# Designing a minibinder for ribosome-binding factor A

A phenylalanine in a loop of bacterial ribosome-binding factor A lies beneath two helices of the starting design, a 66-residue minibinder. Around it, the target offers nonpolar side chains and exposed backbone. Every structure and outcome here is a prediction, and none rests on binding measurements.

Target sequence: MSQLRIEKVQELMKQEISQIILQELKDPRIGFVTVTKVEMTGDLREAKIFVSIMGKDEALKDTLQGLKSSLGFIRREIGKRIRLRFTPEISFALDDSLAYSSHIQELLIGLNRNDKTEE

Starting binder: SPFPMTEKDRKIAFASLKKAIRRAKKKGPEGSEEIKELVEYGVFVISQGTDNKEKIEEEIIRFVNQ

Predicted starting complex, target first:
């Protein structure tokens, strides 16, 4: 499987999953969610869907629970929209890179908590 | 890893943000802080990989004020 083909499928998966979350999921637990990337195995049988989620504590947990409870529906929708030899198994993961960058910037600019923090 | 947001990605993210703002508005005054968070976080996420942050912020604020 060429790397270019894998990257094209990952981008298509990202676009379709983003539309499914926006347009088809009606679970009120799901807040503001952005799909940031899709990582697939080389055989295209498994896909990890990275998401950035606004919110803290319970709002974050609620959105993750809503997304996870929707995995079966999302996988069925993918099978209708993307013509692959087989529909990949999917899972969600948090994309901490965006949240981590924002948090670090706030700490460096506005807060001197680092004088006691192990670095 | 970088988050390269295409113009199609921005349109979808903006639609998702609008949906969340509408839901927060329905809460009345209790949704006001959530709307502030949505604007700040939405501008941050949607402006990834572009120099047009001010234009994106203006568009979001215009929607909030509708």
């Amino acid at each position: 499987m060429s790397q270019l083909r894998i990257e094209k499928v990952q981008e298509l998966m990202k676009q379709e999953i983003s539309q499914i979350i926006l347009q088809e999921l009606k679970d009120p637990r799901i807040g503001f969610v952005t799909v940031t990337k899709v990582e697939m195995t080389g055989d295209l049988r498994e896909a990890k869907i990275f998401v950035s989620i606004m919110g803290k504590d319970e709002a974050l947990k609620d959105t993750l629970q809503g997304l996870k409870s929707s995995l079966g529906f999302i996988r069925r929708e993918i099978g209708k929209r993307i013509r692959l030899r087989f529909t990949p198994e999917i899972s969600f993961a948090l994309d901490d890179s965006l949240a981590y960058s924002s948090h670090i910037q706030e700490l460096l600019i506005g807060l001197n908590r680092n004088d006691k923090t192990e670095e | 890893s970088p988050f390269p947001m295409t113009e199609k990605d921005r349109k979808i993210a903006f639609a998702s943000l609008k949906k969340a703002i509408r839901r927060a508005k329905k809460k009345g005054p209790e949704g006001s802080e959530e709307i502030k968070e949505l604007v700040e976080y939405g501008v941050f996420v949607i402006s990834q990989g572009t120099d047009n942050k001010e234009k994106i912020e203006e568009e979001i604020i215009r929607f909030v004020n509708q």

Substitutions are always in the binder, and each variant is compared with the baseline, the best design so far.

## K8R, R23K and F44Y

What do the conservative substitutions K8R, R23K and F44Y do?

The variant underperforms in silico. Arg8 keeps the hydrogen bond to target Gln15, and Tyr44 still meets target Leu98. Lys23, however, loses arginine's hydrogen bonds to the backbone of target Pro28 and Ile30. Arginine's broader array of donors may suit that loop better.

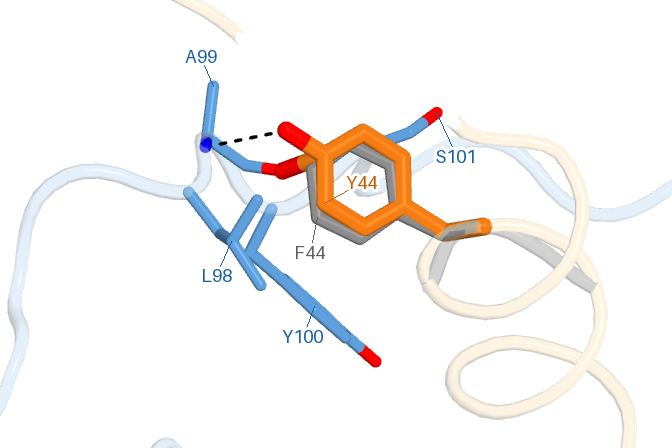
F44Y beside target Leu98 and Ser101, with the old binder overlaid on the new pose, the old side chain gray, the new orange and target residues blue. Only one of the repeated predictions is pictured each time, with dashes for its possible hydrogen bonds; some don't hold up in repeat predictions, and the text doesn't count them.

## L17A and V45I

How does the binder fare with L17A and V45I?

It outperforms the start in silico and becomes the baseline. Ala17 still touches target Phe32, while Ile45 keeps valine's contact with target Thr34 and also reaches Leu98. The pair may simply fit more snugly, though neither substitution is tested alone.

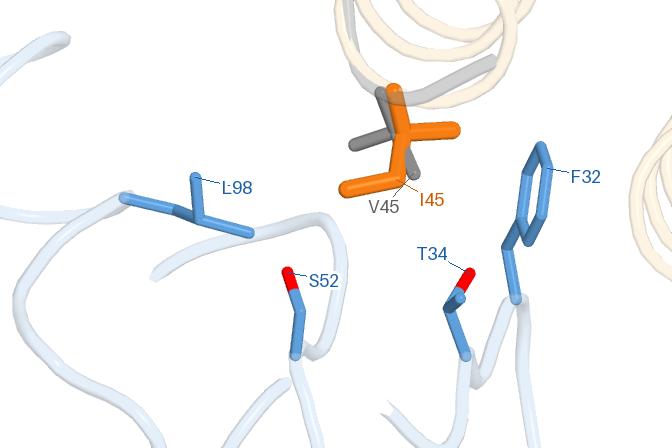
V45I among target Phe32, Thr34 and Leu98.

## F3I, K19L and L38Y

What follows from combining F3I, K19L and L38Y?

This variant underperforms badly in silico, and its position on the target is uncertain. In the baseline, Phe3 rests on target Thr36, Lys19 hydrogen-bonds to the backbone of target Leu22, and Leu38 covers target Phe32 and Met54. Leucine cannot make lysine's bond, and tyrosine may crowd position 38.

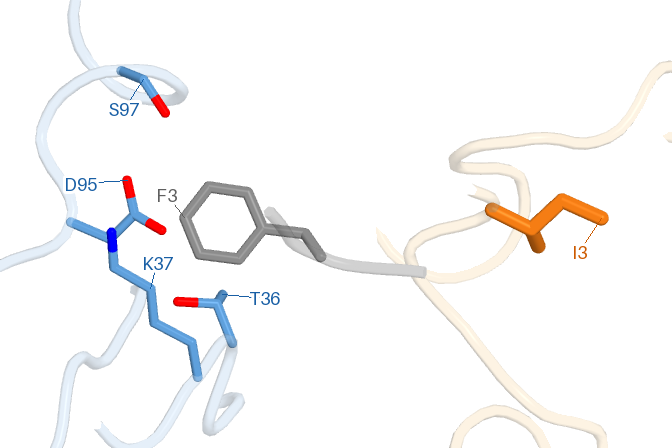
F3I near target Thr36, with the variant overlaid on the earlier pose.

## R23W and Y41Q

Can the interface accommodate R23W and Y41Q?

The pair underperforms heavily in silico, yielding no reliable complex. Arg23 had bonded to the target's loop backbone, while Tyr41 lay against target Phe32, Ile53 and Met54 and hydrogen-bonded to Ser52. Tryptophan lacks arginine's charge and flexibility, and glutamine lacks tyrosine's ring, so either could be responsible.

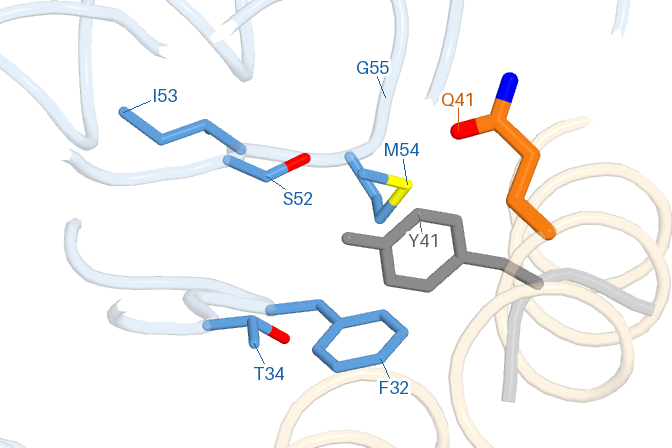
Y41Q near target Phe32, Ser52, Ile53 and Met54.

## P4N and S16N

What do two asparagines, P4N and S16N, bring?

They outperform the baseline in silico, and both are kept. Position 4 has no lasting target contact before or after. Where Ser16 touched only target Phe32, Asn16 also meets Leu22 and hydrogen-bonds to the Val33 backbone. That makes its longer amide side chain the likelier contributor.

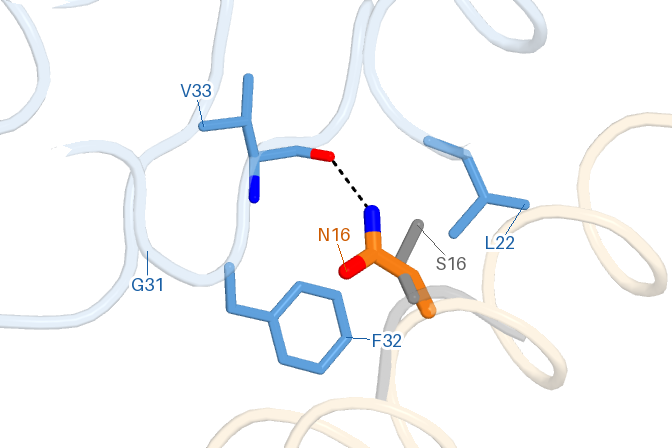
S16N beside target Leu22, Phe32 and Val33.

## N4H and G42E

How do N4H and G42E compare?

They underperform by a wide margin in silico, with no dependable pose. Asn4 sat clear of the target, but Gly42 grazed target Phe32. A glutamate there plausibly forces bulk and charge into a tight, nonpolar space.

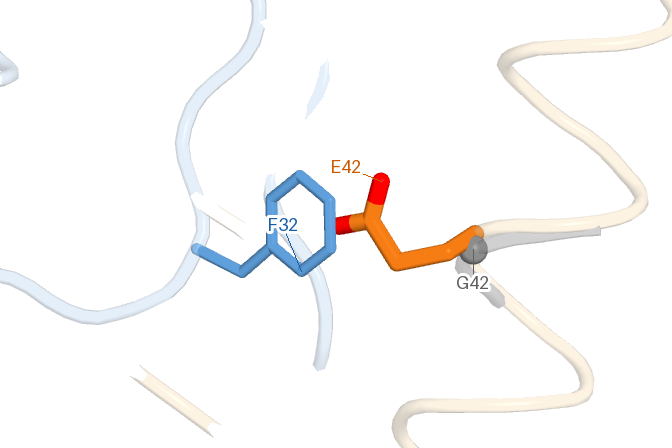
G42E by target Phe32, with the variant overlaid on the earlier pose.

## I12E, N16D and Y41H

What happens with I12E, N16D and Y41H?

In silico, the variant underperforms severely and cannot be placed reliably. Ile12 had rested against target Ser18, Asn16 had bonded to the target's Val33 backbone, and Tyr41 had spanned target Phe32, Ile53, Met54 and Tyr100. New carboxylates are probably costly to bury, and histidine has less reach than tyrosine.

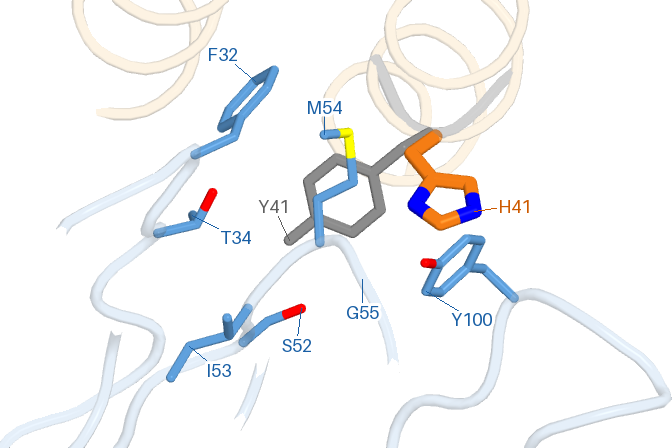
Y41H near target Phe32, Ser52 and Met54, with the variant overlaid on the earlier pose.

## K8L, A20Q and E57K

Where do K8L, A20Q and E57K take the design?

The variant strongly outperforms the baseline in silico and replaces it. Leu8 touches target Gln15 as lysine did, and position 57 stays off the interface. Ala20 had no persistent contact, whereas Gln20 lies along target Gly31 and Phe32 and hydrogen-bonds to the Gly31 backbone. This is the most visible explanation, although its companions may contribute.

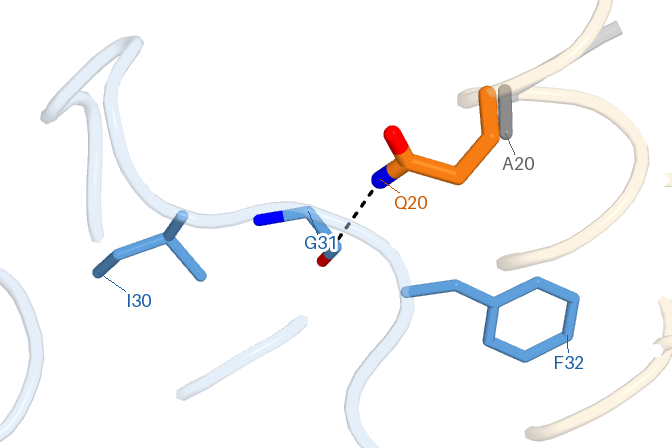
A20Q beside target Ile30, Gly31 and Phe32.

## A17S, E40A and I45A

What is the effect of A17S, E40A and I45A?

They underperform markedly in silico, and the binder shifts. Ser17 still meets target Phe32, while Ala40 and Phe44 pick up target Leu108 and Ile104, respectively. Ala45, though, loses isoleucine's contact with target Phe32 and only brushes Thr34 and Leu98. The new peripheral contacts apparently cannot offset a thinner center.

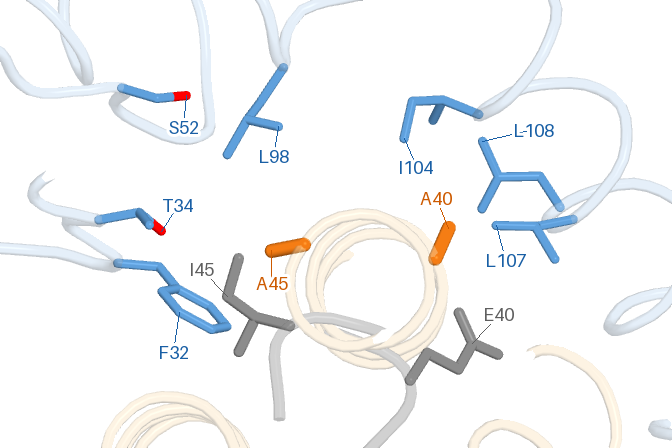
I45A and E40A with target Phe32, Thr34, Leu98 and Leu108.

## F3L and E37Y

How does the design respond to F3L and E37Y?

It underperforms in silico. Leu3 retains target Thr36 but loses Leu98, suggesting that the phenylalanine ring bridges them better. Tyr37 meets target Leu111 in place of Met54, and Tyr41 loses its bond to the target's Ser52 backbone.

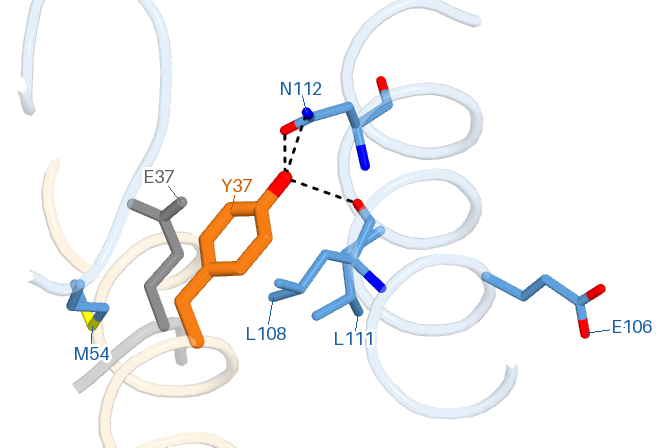
E37Y near target Met54 and Leu111.

## K19Y, E40N and G42V

What comes of K19Y, E40N and G42V?

This combination greatly underperforms in silico. Tyr19 gives up lysine's bond to the target's Leu22 backbone and merely skims target Lys26. Position 40 remains uninvolved. Val42 makes fuller contact with target Phe32 than glycine did, but that may amount to crowding.

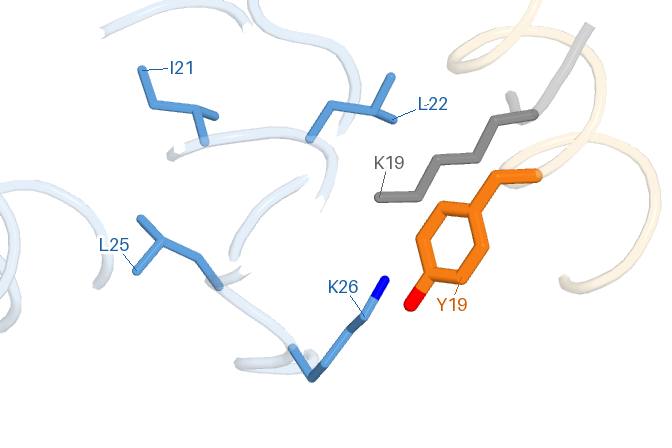
K19Y near target Leu22 and Lys26.

## A17L and Q20A

What if A17L and Q20A restore two starting residues?

The variant underperforms sharply in silico. Leu17 touches target Phe32 as alanine did, but Ala20 loses all of glutamine's contacts. Although binder Ala15 gains target Leu22, Arg23 loses its bond to the target's Ile30 backbone, and Tyr41 its bonds to target Thr34 and the Ser52 backbone. These positions may help seat the whole interface.

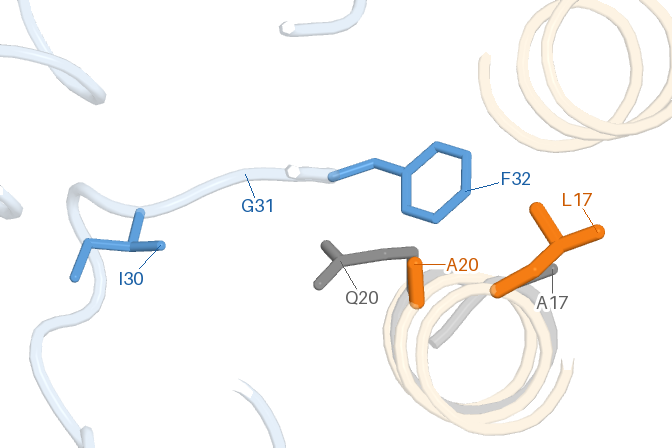
Q20A and A17L around target Gly31 and Phe32.

## E37Q and Y41M

How do E37Q and Y41M perform?

In silico they underperform by a large margin. Gln37 leaves target Met54. Met41 touches target Phe32, Met54 and Tyr100, but loses Ile53 and the hydrogen bonds to Thr34 and Ser52. Binder Leu38 also loses its contacts. Nonpolar bulk alone seems a poor replacement for tyrosine's ring and hydroxyl.

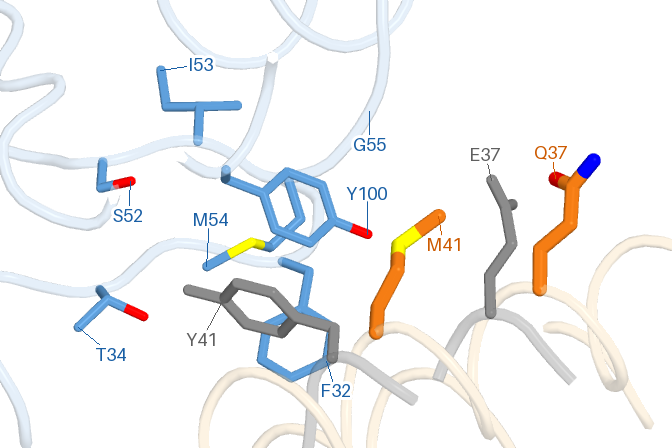
Y41M and E37Q near target Phe32, Ser52 and Met54.

## T6K and Q20V

What changes with T6K and Q20V?

The design underperforms substantially in silico. Lys6 forms a salt bridge with target Glu11, which threonine scarcely reached, and binder Ala15 gains target Leu22. Val20 keeps target Phe32 but cannot reproduce glutamine's bond to Gly31, and Tyr41 loses its bond to target Thr34. Glutamine's amide again appears important.

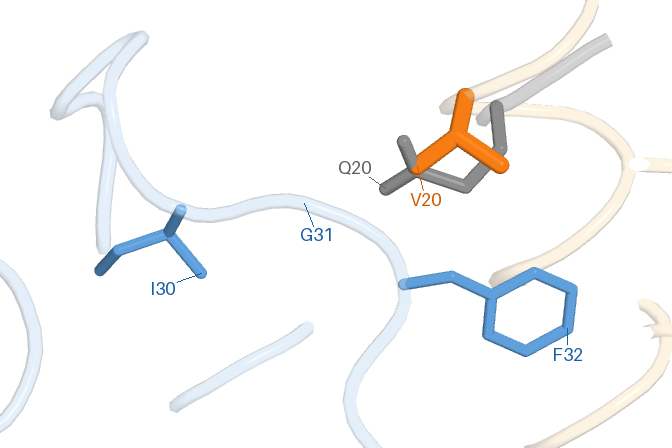
Q20V beside target Gly31 and Phe32.

## L38V and Y41E

What results from L38V and Y41E?

The variant underperforms drastically in silico, with no trustworthy placement. Both original residues covered target Phe32 and Met54. Valine shortens that cover, and glutamate puts a charge where the tyrosine ring lay, probably a poor match for this nonpolar patch.

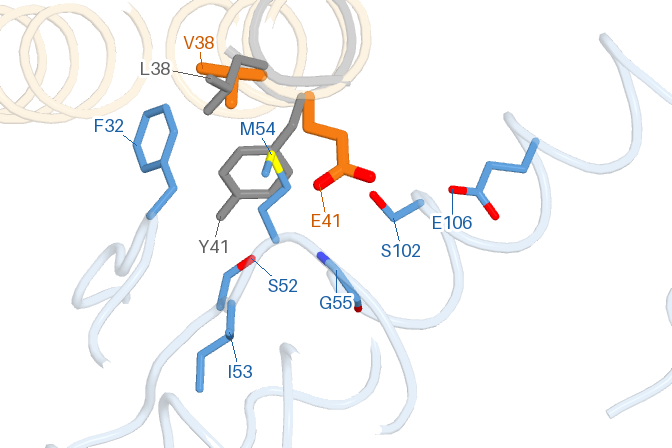
Y41E and L38V near target Phe32 and Met54, with the variant overlaid on the earlier pose.

## D9P, L38F and F44D

How does the binder take D9P, L38F and F44D?

It underperforms steeply in silico, and no convincing pose emerges. Proline removes Asp9's salt bridge with target Lys14 and may distort the first helix. Phe38 is bulkier than the leucine over target Phe32 and Met54, and Asp44 replaces a ring that lay against target Leu98 and Ser101. The effects cannot be separated.

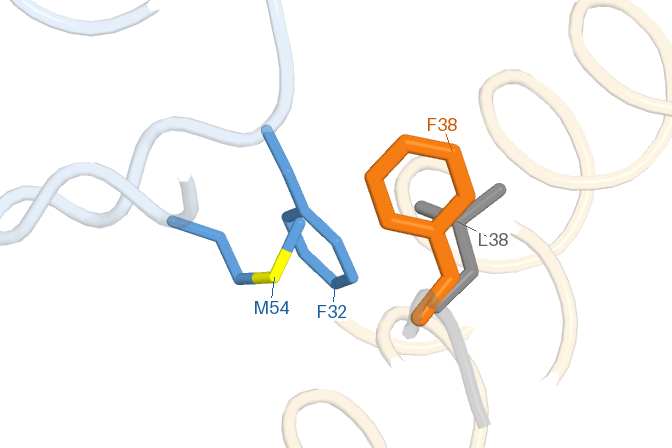
L38F beside target Phe32 and Met54.

## The resulting design

The best design carries P4N, K8L, S16N, L17A, A20Q, V45I and E57K. It far outperforms the start in silico, with a confidently predicted interface.

Final binder: SPFNMTELDRKIAFANAKKQIRRAKKKGPEGSEEIKELVEYGVFIISQGTDNKEKIKEEIIRFVNQ

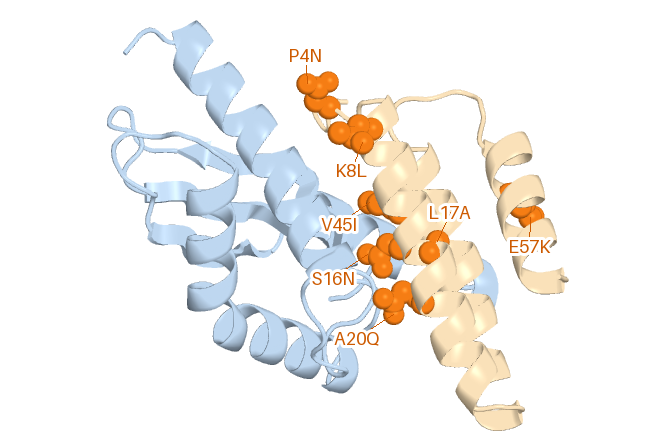
The final complex, with the target pale blue, the binder pale orange and side chains that differ from the start as orange spheres.

## What does this target want from a binder?

The predictions favor a close, nonpolar fit around target Phe32, with binder Leu38 and Ile45 supplying aliphatic bulk and Ala17 and Gly42 staying small. Binder Tyr41 combines a ring for target Phe32, Ile53 and Met54 with hydrogen bonds to Thr34 and Ser52. Every variant replacing it falls far behind, though always with other substitutions present.

Along the target's exposed backbone, the models prefer hydrogen-bonding side chains: binder Asn16 for Val33, Lys19 for Leu22, Gln20 for Gly31 and Arg23 for Ile30. At the edges, the favored design keeps Phe3 and Phe44 against target Leu98, and Asp9 paired with target Lys14.

The predictions discourage acidic residues near target Phe32, shrinking or enlarging binder position 38, and trading central contacts or backbone hydrogen bonds for gains at the rim.